Shaping a minibinder against the sensor of an ECF-type sigma factor

Our target is a protein annotated as the sensor of an ECF-type sigma factor, possibly just one domain of it.

Here is its sequence: MNNFVKYIILTLLIVAGAKAYSQPPASFRNSKGNFSPYKKIETARENYIDRQLDLSDDESAKFWPLYRQYSQEINSVRKLKRQNMLNNRSKDQIDKDLLYDQQLVDIKRKYTQEFSKILPQAKVNLVFRSESEFRDELIKIYRERGTPD

We start from a minibinder of 74 residues, folded into four helices: MKKITAQTFDRILREEYEEAGDEEITEEAYNYIFDQFYDELSQFLEDQREEVREIVRFLFSLMKSDELAAALAA

Folding the sequences together gives this model.
């Protein structure tokens, strides 16, 4: 009986785990309309960019799916770059780092062309500038919190 | 004199990730902070390591709260 109950519980956990694995982990929803911790920062970054770009409804509907594709491609290469930077034993660490930097430039060039099909050039430039400014803004907020009167 | 290395930043990040101890703070959150902030935080010097640690701790705290949207809306 005890072993039989163990097998039933284990089977239920395996089925639940398999269903969880088949669902996309990049879902933008969670229990209270809050995103997972990773997605909270991603949502804040997207909201910051959105405020800077001042997109029309038509521009917004076309831009955001494309931007998320761009972000996925960039993040895949950044992961490889991180793994390489942390591998002190790699004989080709410098050559790989240059390869990944070239790949990041190529992705940016590809999506600059795609963004230009739906946005004015000034807004396309703001996309990339706003990404850098978002990171700077978070660091500034930290410094302002840490400054009592 | 010397800027923080990737290894030093990774160690700081790992330590603060482990200290967070929150089930909502996942390896994806760790990877995100490294990938998005290394270029900026690597400009700090080695003797500023504790400032970098405090910024990383702050970033993890933002991931756990709803204050991020409010802070950026101001």
């Amino acid at each position: 009986m005890n072993n039989f109950v163990k097998y039933i519980i284990l089977t239920l956990l395996i089925v639940a785990g398999a269903k969880a694995y088949s669902q996309p982990p990049a879902s933008f929803r969670n229990s209270k309309g809050n995103f997972s911790p990773y997605k909270k920062i991603e949502t804040a970054r997207e909201n910051y960019i959105d405020r800077q770009l001042d997109l029309s409804d038509d521009e917004s509907a076309k831009f955001w799916p494309l931007y998320r594709q761009y972000s996925q491609e960039i993040n895949s290469v950044r992961k490889l770059k991180r793994q390489n930077m942390l591998n002190n034993r790699s004989k080709d660490q410098i050559d790989k780092d240059l390869l990944y930097d070239q790949q990041l430039v190529d992705i940016k060039r590809k999506y600059t062309q795609e963004f230009s099909k739906i946005l004015p050039q000034a807004k396309v430039n703001l996309v990339f500038r706003s990404e850098s400014e978002f990171r700077d803004e978070l660091i500034k907020i930290y410094r302002e919190r840490g400054t009592p009167d | 004199m010397k800027k923080i290395t990737a290894q030093t930043f990774d160690r700081i990040l790992r330590e603060e990730y482990e200290e967070a101890g929150d089930e909502e703070i996942t390896e994806e959150a760790y990877n995100y902070i490294f990938d998005q902030f290394y270029d900026e935080l690597s400009q700090f010097l080695e003797d500023q390591r504790e400032e970098v640690r405090e910024i990383v701790r702050f970033l993890f705290s933002l991931m756990k709260s709803d204050e991020l949207a409010a802070a950026l809306a101001a």

The site is mostly helical and draws on three stretches of the target. One runs from about P37 to R51 and includes Y38, K40, I41 and E42. Another, from N75 to N88, presents R78 and R82 beside M85 and L86. The third, from about F134 to R145, mixes arginines with L138, I139, I141 and Y142.

Every structure and every verdict on binding here is computed, and none is measured. We compare each candidate with the template, meaning the best design so far.

We begin with Q7E in the binder's first helix, where Q7 hydrogen bonds to the backbone of target M85 and both bonds to and rests against target N88. With Q7E, the binder is predicted to hold the target about as tightly as the template does. Glutamate keeps a bond to N88 but, lacking an amide donor, loses the one to M85. That bond seems dispensable, and the template stays.

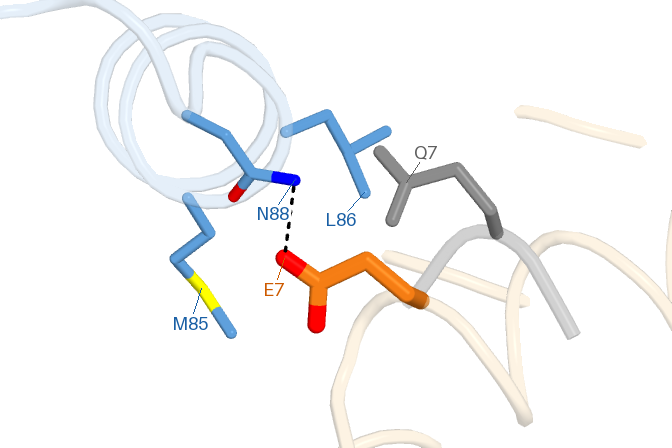
Q7E beside target M85, L86 and N88, with the old side chain in gray, the new one in orange and target residues in blue. Throughout, dashed lines are the polar contacts of just the one model drawn; the text follows the consensus of the predictions, so the two can differ.

Next is L59V in helix 3, where the leucine packs against target L138. With this mutation, the predicted affinity falls. Valine no longer reaches L138 and only grazes target I41. The shorter side chain probably leaves a gap between hydrophobic surfaces, so we keep leucine.

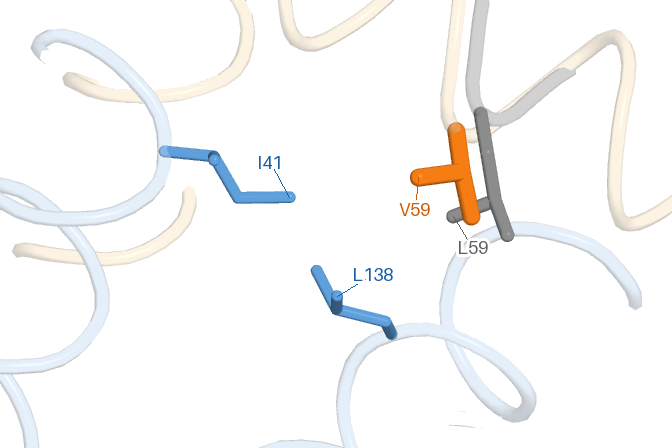
L59V with target I41 and L138.

S65W changes the loop after helix 3, where the serine just brushes target K40. This candidate is predicted to be about as good a binder as the template. The tryptophan finds no steady partner and the pose shifts: binder T26 takes over contact with target Y38, while binder Q36 loses its bonds to target N75 and R78. Gains and losses may cancel, and we leave the template alone.

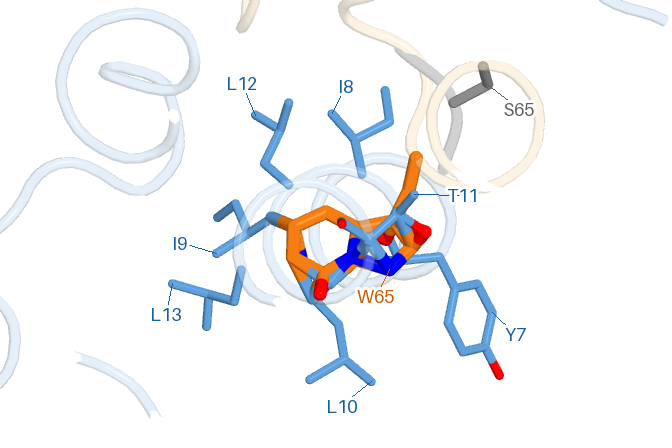
S65W, with the old binder laid onto the new pose and target residues Y7 through L13 drawn.

Now take F34R in helix 2, where the phenylalanine lies against target R82, M85 and L86. Relative to the template, F34R seems to strongly disfavor complex formation in the prediction. No reliable pose emerges, so we cannot read new contacts. Presumably the patch needs a broad nonpolar surface, and a positive charge beside R82 suits it poorly. F34 stays.

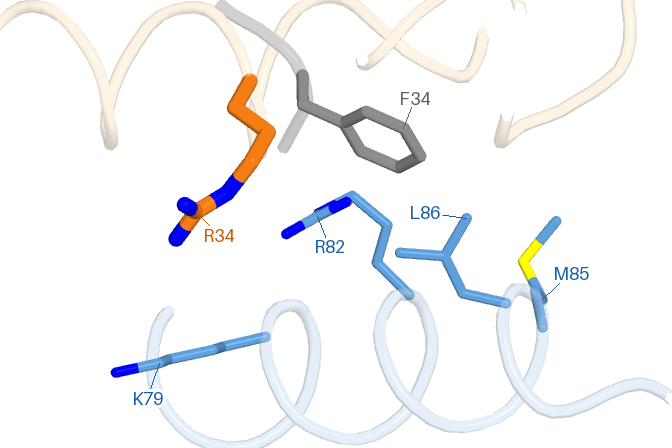
F34R with target K79, R82, M85 and L86.

Also in helix 2 is Y32H. The tyrosine packs against target Y38, I41 and E42. With histidine installed, we expect a roughly equivalent binder. The pose shifts, but the smaller ring still meets Y38 and I41 and hydrogen bonds to E42. A compact polar aromatic appears able to do this job, though without a gain we keep tyrosine.

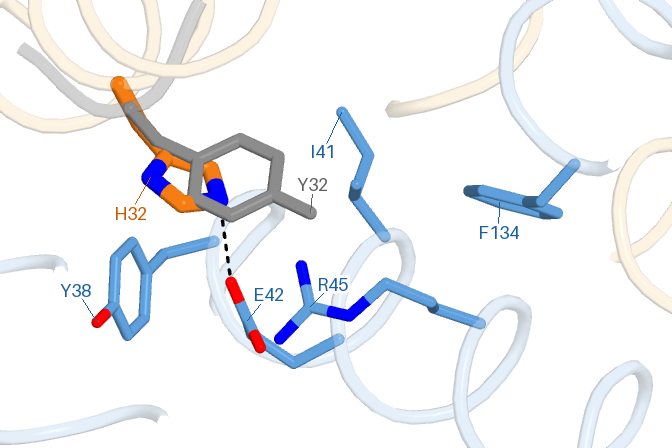
Y32H with target Y38, I41, E42, R45 and F134.

At the end of helix 3 we have K64R, where the lysine makes only glancing contact with target K40. Basically, this leaves predicted binding where it was. Arginine keeps the charge and merely skims target P37 and K40, as we might expect at the rim of a site. The template is unchanged.

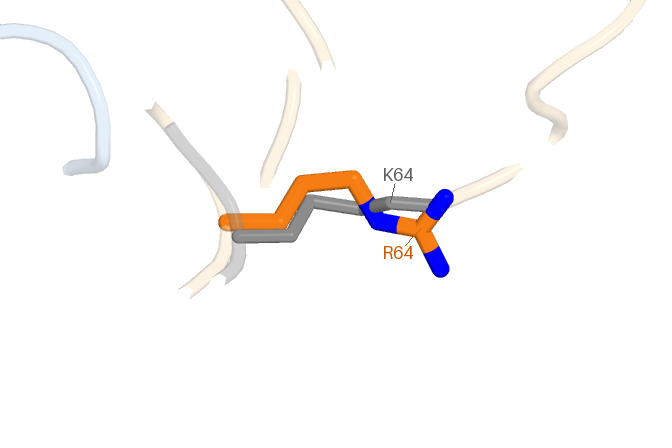
K64R, with the old binder laid onto the new pose and no target residue near enough to be drawn.

A71L takes us to helix 4, where the alanine sits against target I141. With leucine here, the binder is predicted to grip the target more tightly. The leucine also packs on I141, and the backbone of binder S65 gains a hydrogen bond to target K40. A larger nonpolar side chain plausibly covers the isoleucine better. This candidate becomes the template.

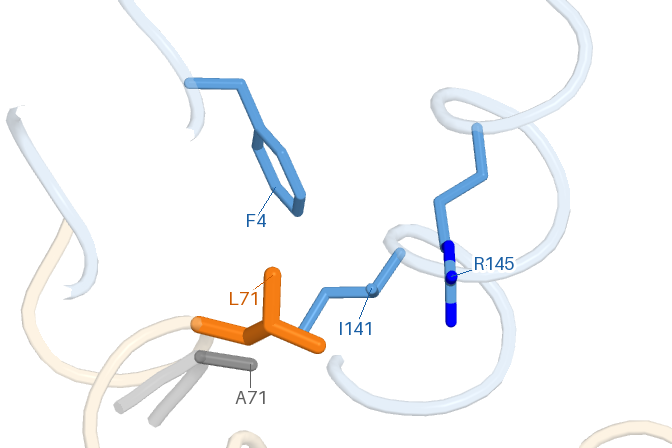
A71L, with the old binder laid onto the new pose and target F4, I141 and R145 drawn.

The next candidate pairs E51Q with F58Y in helix 3. Binder E51 forms a salt bridge with target R143, and binder F58 packs against target I141, Y142 and R145. With both mutations introduced, the computed affinity drops. The neutral glutamine has no lasting target contact, and the tyrosine retains only Y142. The lost charge pair could be responsible, or a hydroxyl that displaces the ring, or both. Neither mutation is kept.

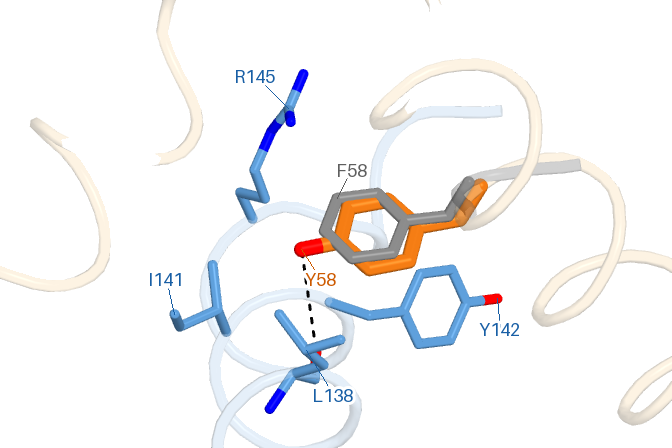
F58Y with target L138, I141, Y142 and R145.

In the same helix comes I55M, where the isoleucine rests on target I139 and Y142. This candidate is predicted to be a worse binder than the template. Methionine keeps Y142 but lets go of I139, and the pose shifts, costing binder Y32 and M63 their packing on target Y38. The branched, stiffer isoleucine may seat this helix better than a flexible chain can, and we retain it.

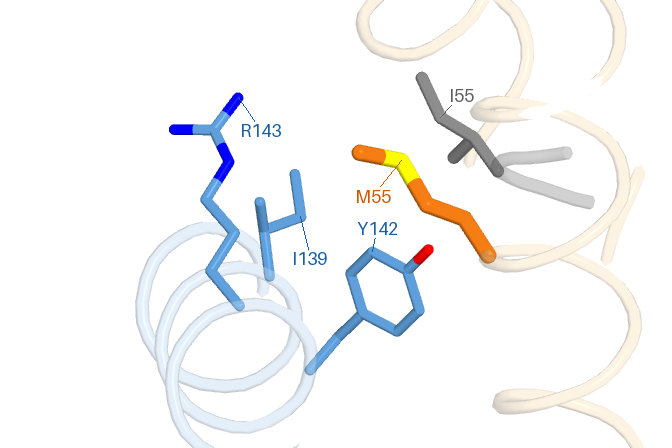
I55M with target I139, Y142 and R143.

Now A29S in helix 2 comes together with K64R. Binder A29 lightly touches target Y38, and binder K64 lightly touches target K40. Relative to the template, the pair is predicted to favor complex formation. Serine grazes target P37 and Y38, and arginine grazes K40, so the contacts don't explain the gain. K64R alone was neutral on an earlier template, which hints at the serine, but we never see A29S alone. Both enter the template.

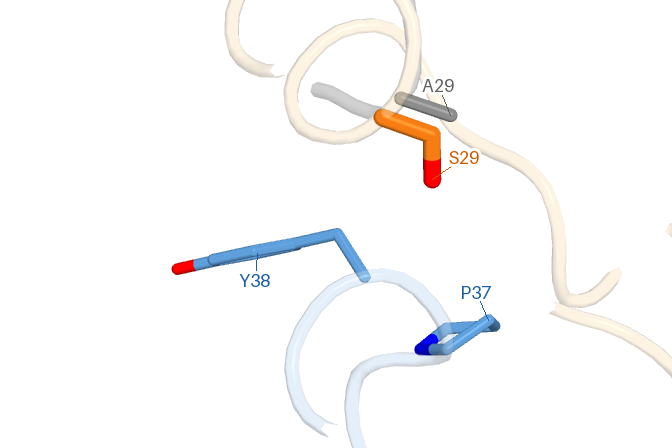
A29S with target P37 and Y38.

E54G is in helix 3, where the glutamate hydrogen bonds to target Y142 and packs against it. With glycine installed, we get a superior binder in the prediction. Glycine hardly touches Y142, and it usually destabilizes helices, so the contacts offer no explanation. Perhaps holding glutamate against that ring costs more than its bond repays. We carry E54G forward.

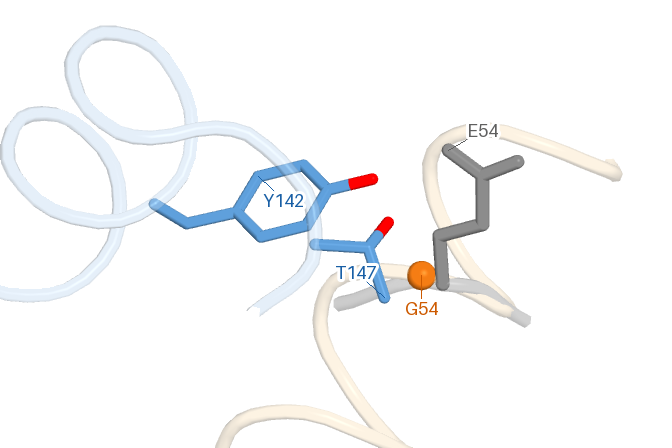
E54G with target Y142 and T147.

Consider F37E together with L62Q. Binder F37, in helix 2, packs against target R135 and L138, and binder L62, in helix 3, against target I41. Basically, the pair pushes predicted binding sharply downward. The glutamate only skims R135, and the glutamine leaves I41 and just brushes target K40. Polar groups in place of hydrophobic packing are the likely cause, though we cannot divide the blame. Both are set aside.

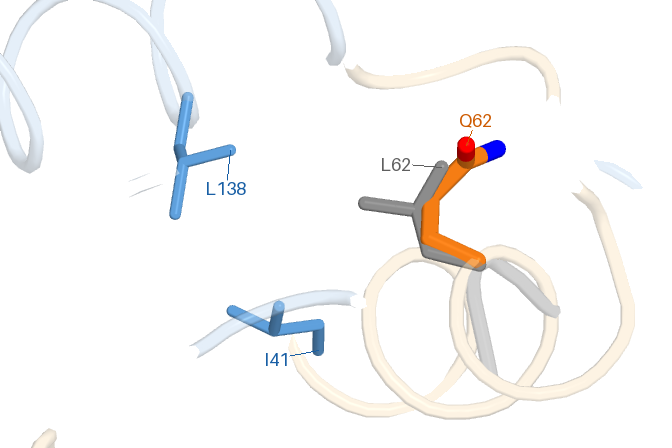
L62Q with target I41 and L138.

L62K changes that same leucine on its own, again starting from its contact with target I41. The binder is now predicted to hold the target far more loosely. Lysine scarcely meets I41, and the backbones of binder M63 and S65 lose their hydrogen bonds to target K40. As with glutamine, a polar tip seems a poor substitute for leucine against this nonpolar surface. L62 remains.

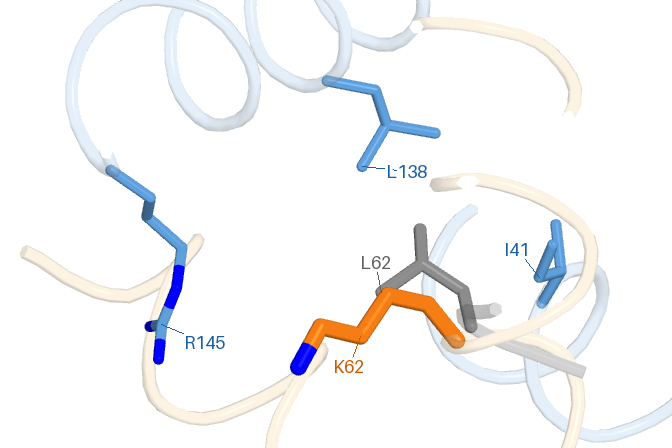
L62K with target I41, L138 and R145.

We return to helix 2 with Y32W. In this template the tyrosine packs on target Y38, I41 and E42, and hydrogen bonds to both the side chain and backbone of E42. With tryptophan introduced, the modelled affinity falls. It keeps the same packing partners and a bond to E42, but loses the backbone bond, while binder F34 slips off target L86 and binder F37 off target L138. Since histidine was tolerated earlier, the bulkier ring may be nudging the helix out of place. Tyrosine stays.

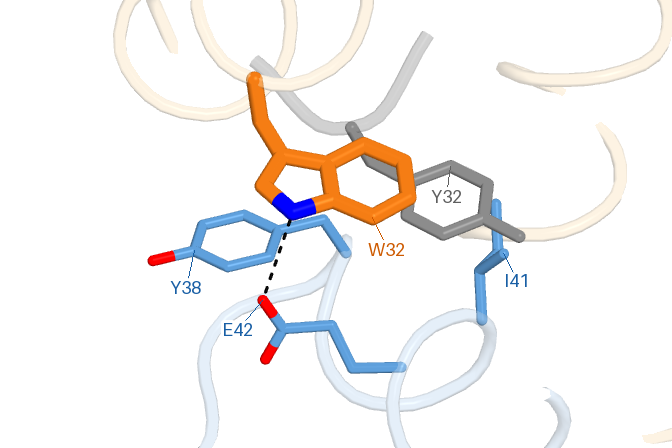
Y32W with target Y38, I41 and E42.

L72W is in helix 4, where the leucine now packs against target F134. This candidate is predicted to bind about as well as the template. The tryptophan spreads across target A44, Y48, R51, F134, E137, L138 and I141, but binder L71 loses its hold on I141. One side chain's gain may be its neighbor's loss, and we keep the template.

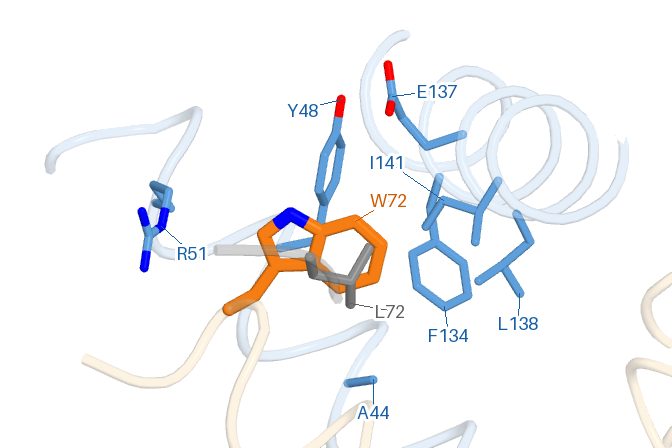
L72W, with the old binder laid onto the new pose and target A44, Y48, R51, F134, E137, L138 and I141 drawn.

F34V revisits the phenylalanine lying on target R82, M85 and L86. Relative to the template, it is predicted to strongly disfavor complex formation. Valine reaches only R82. Binder N31 loses its grip on that arginine, and a new salt bridge from binder D39 to target R78 does not make up the loss. Taken with F34R, this suggests that the position needs size as well as nonpolar character. We keep F34.

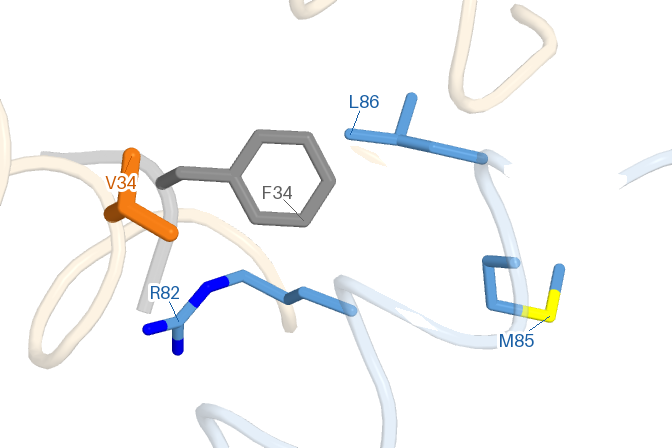
F34V with target R82, M85 and L86.

The best design overall carries A29S, E54G, K64R and A71L. It is predicted to bind far better than the starting design, with a confidently modelled interface.

Here is its sequence: MKKITAQTFDRILREEYEEAGDEEITEESYNYIFDQFYDELSQFLEDQREEVRGIVRFLFSLMRSDELAALLAA

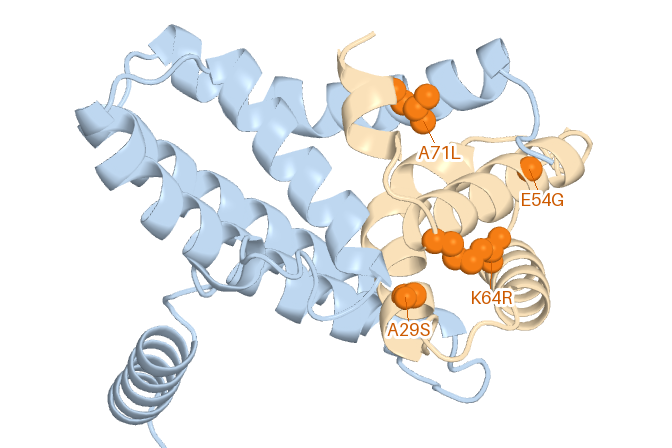
The whole final complex, with the target in pale blue, the binder in pale orange and the side chains that differ from the start as orange spheres.

So what does this target want? Above all, the predictions favor well-fitted hydrophobic side chains: a large nonpolar ring at binder position 34 over target R82, M85 and L86, and leucine at binder position 62 against target I41. They also favor binder I55 against target I139 and Y142, binder L59 near target I41 and L138, and leucine over alanine at binder position 71 against target I141. At binder position 32, tyrosine or histidine suits target Y38, I41 and E42.

Binder F37, F58 and E51, with its salt bridge to target R143, look worth keeping, though each was changed only in a pair. Glycine is favored over glutamate at binder position 54, and S29 with R64 is favored as a pair, both for unclear reasons. Binder positions 7, 64, 65 and 72 tolerate the single changes we tried.

The predictions argue against charge at binder positions 34 and 62, valine at 34 or 59, methionine at 55 and tryptophan at 32. A side chain that touches more of this target is not necessarily favored, so check what its neighbors give up.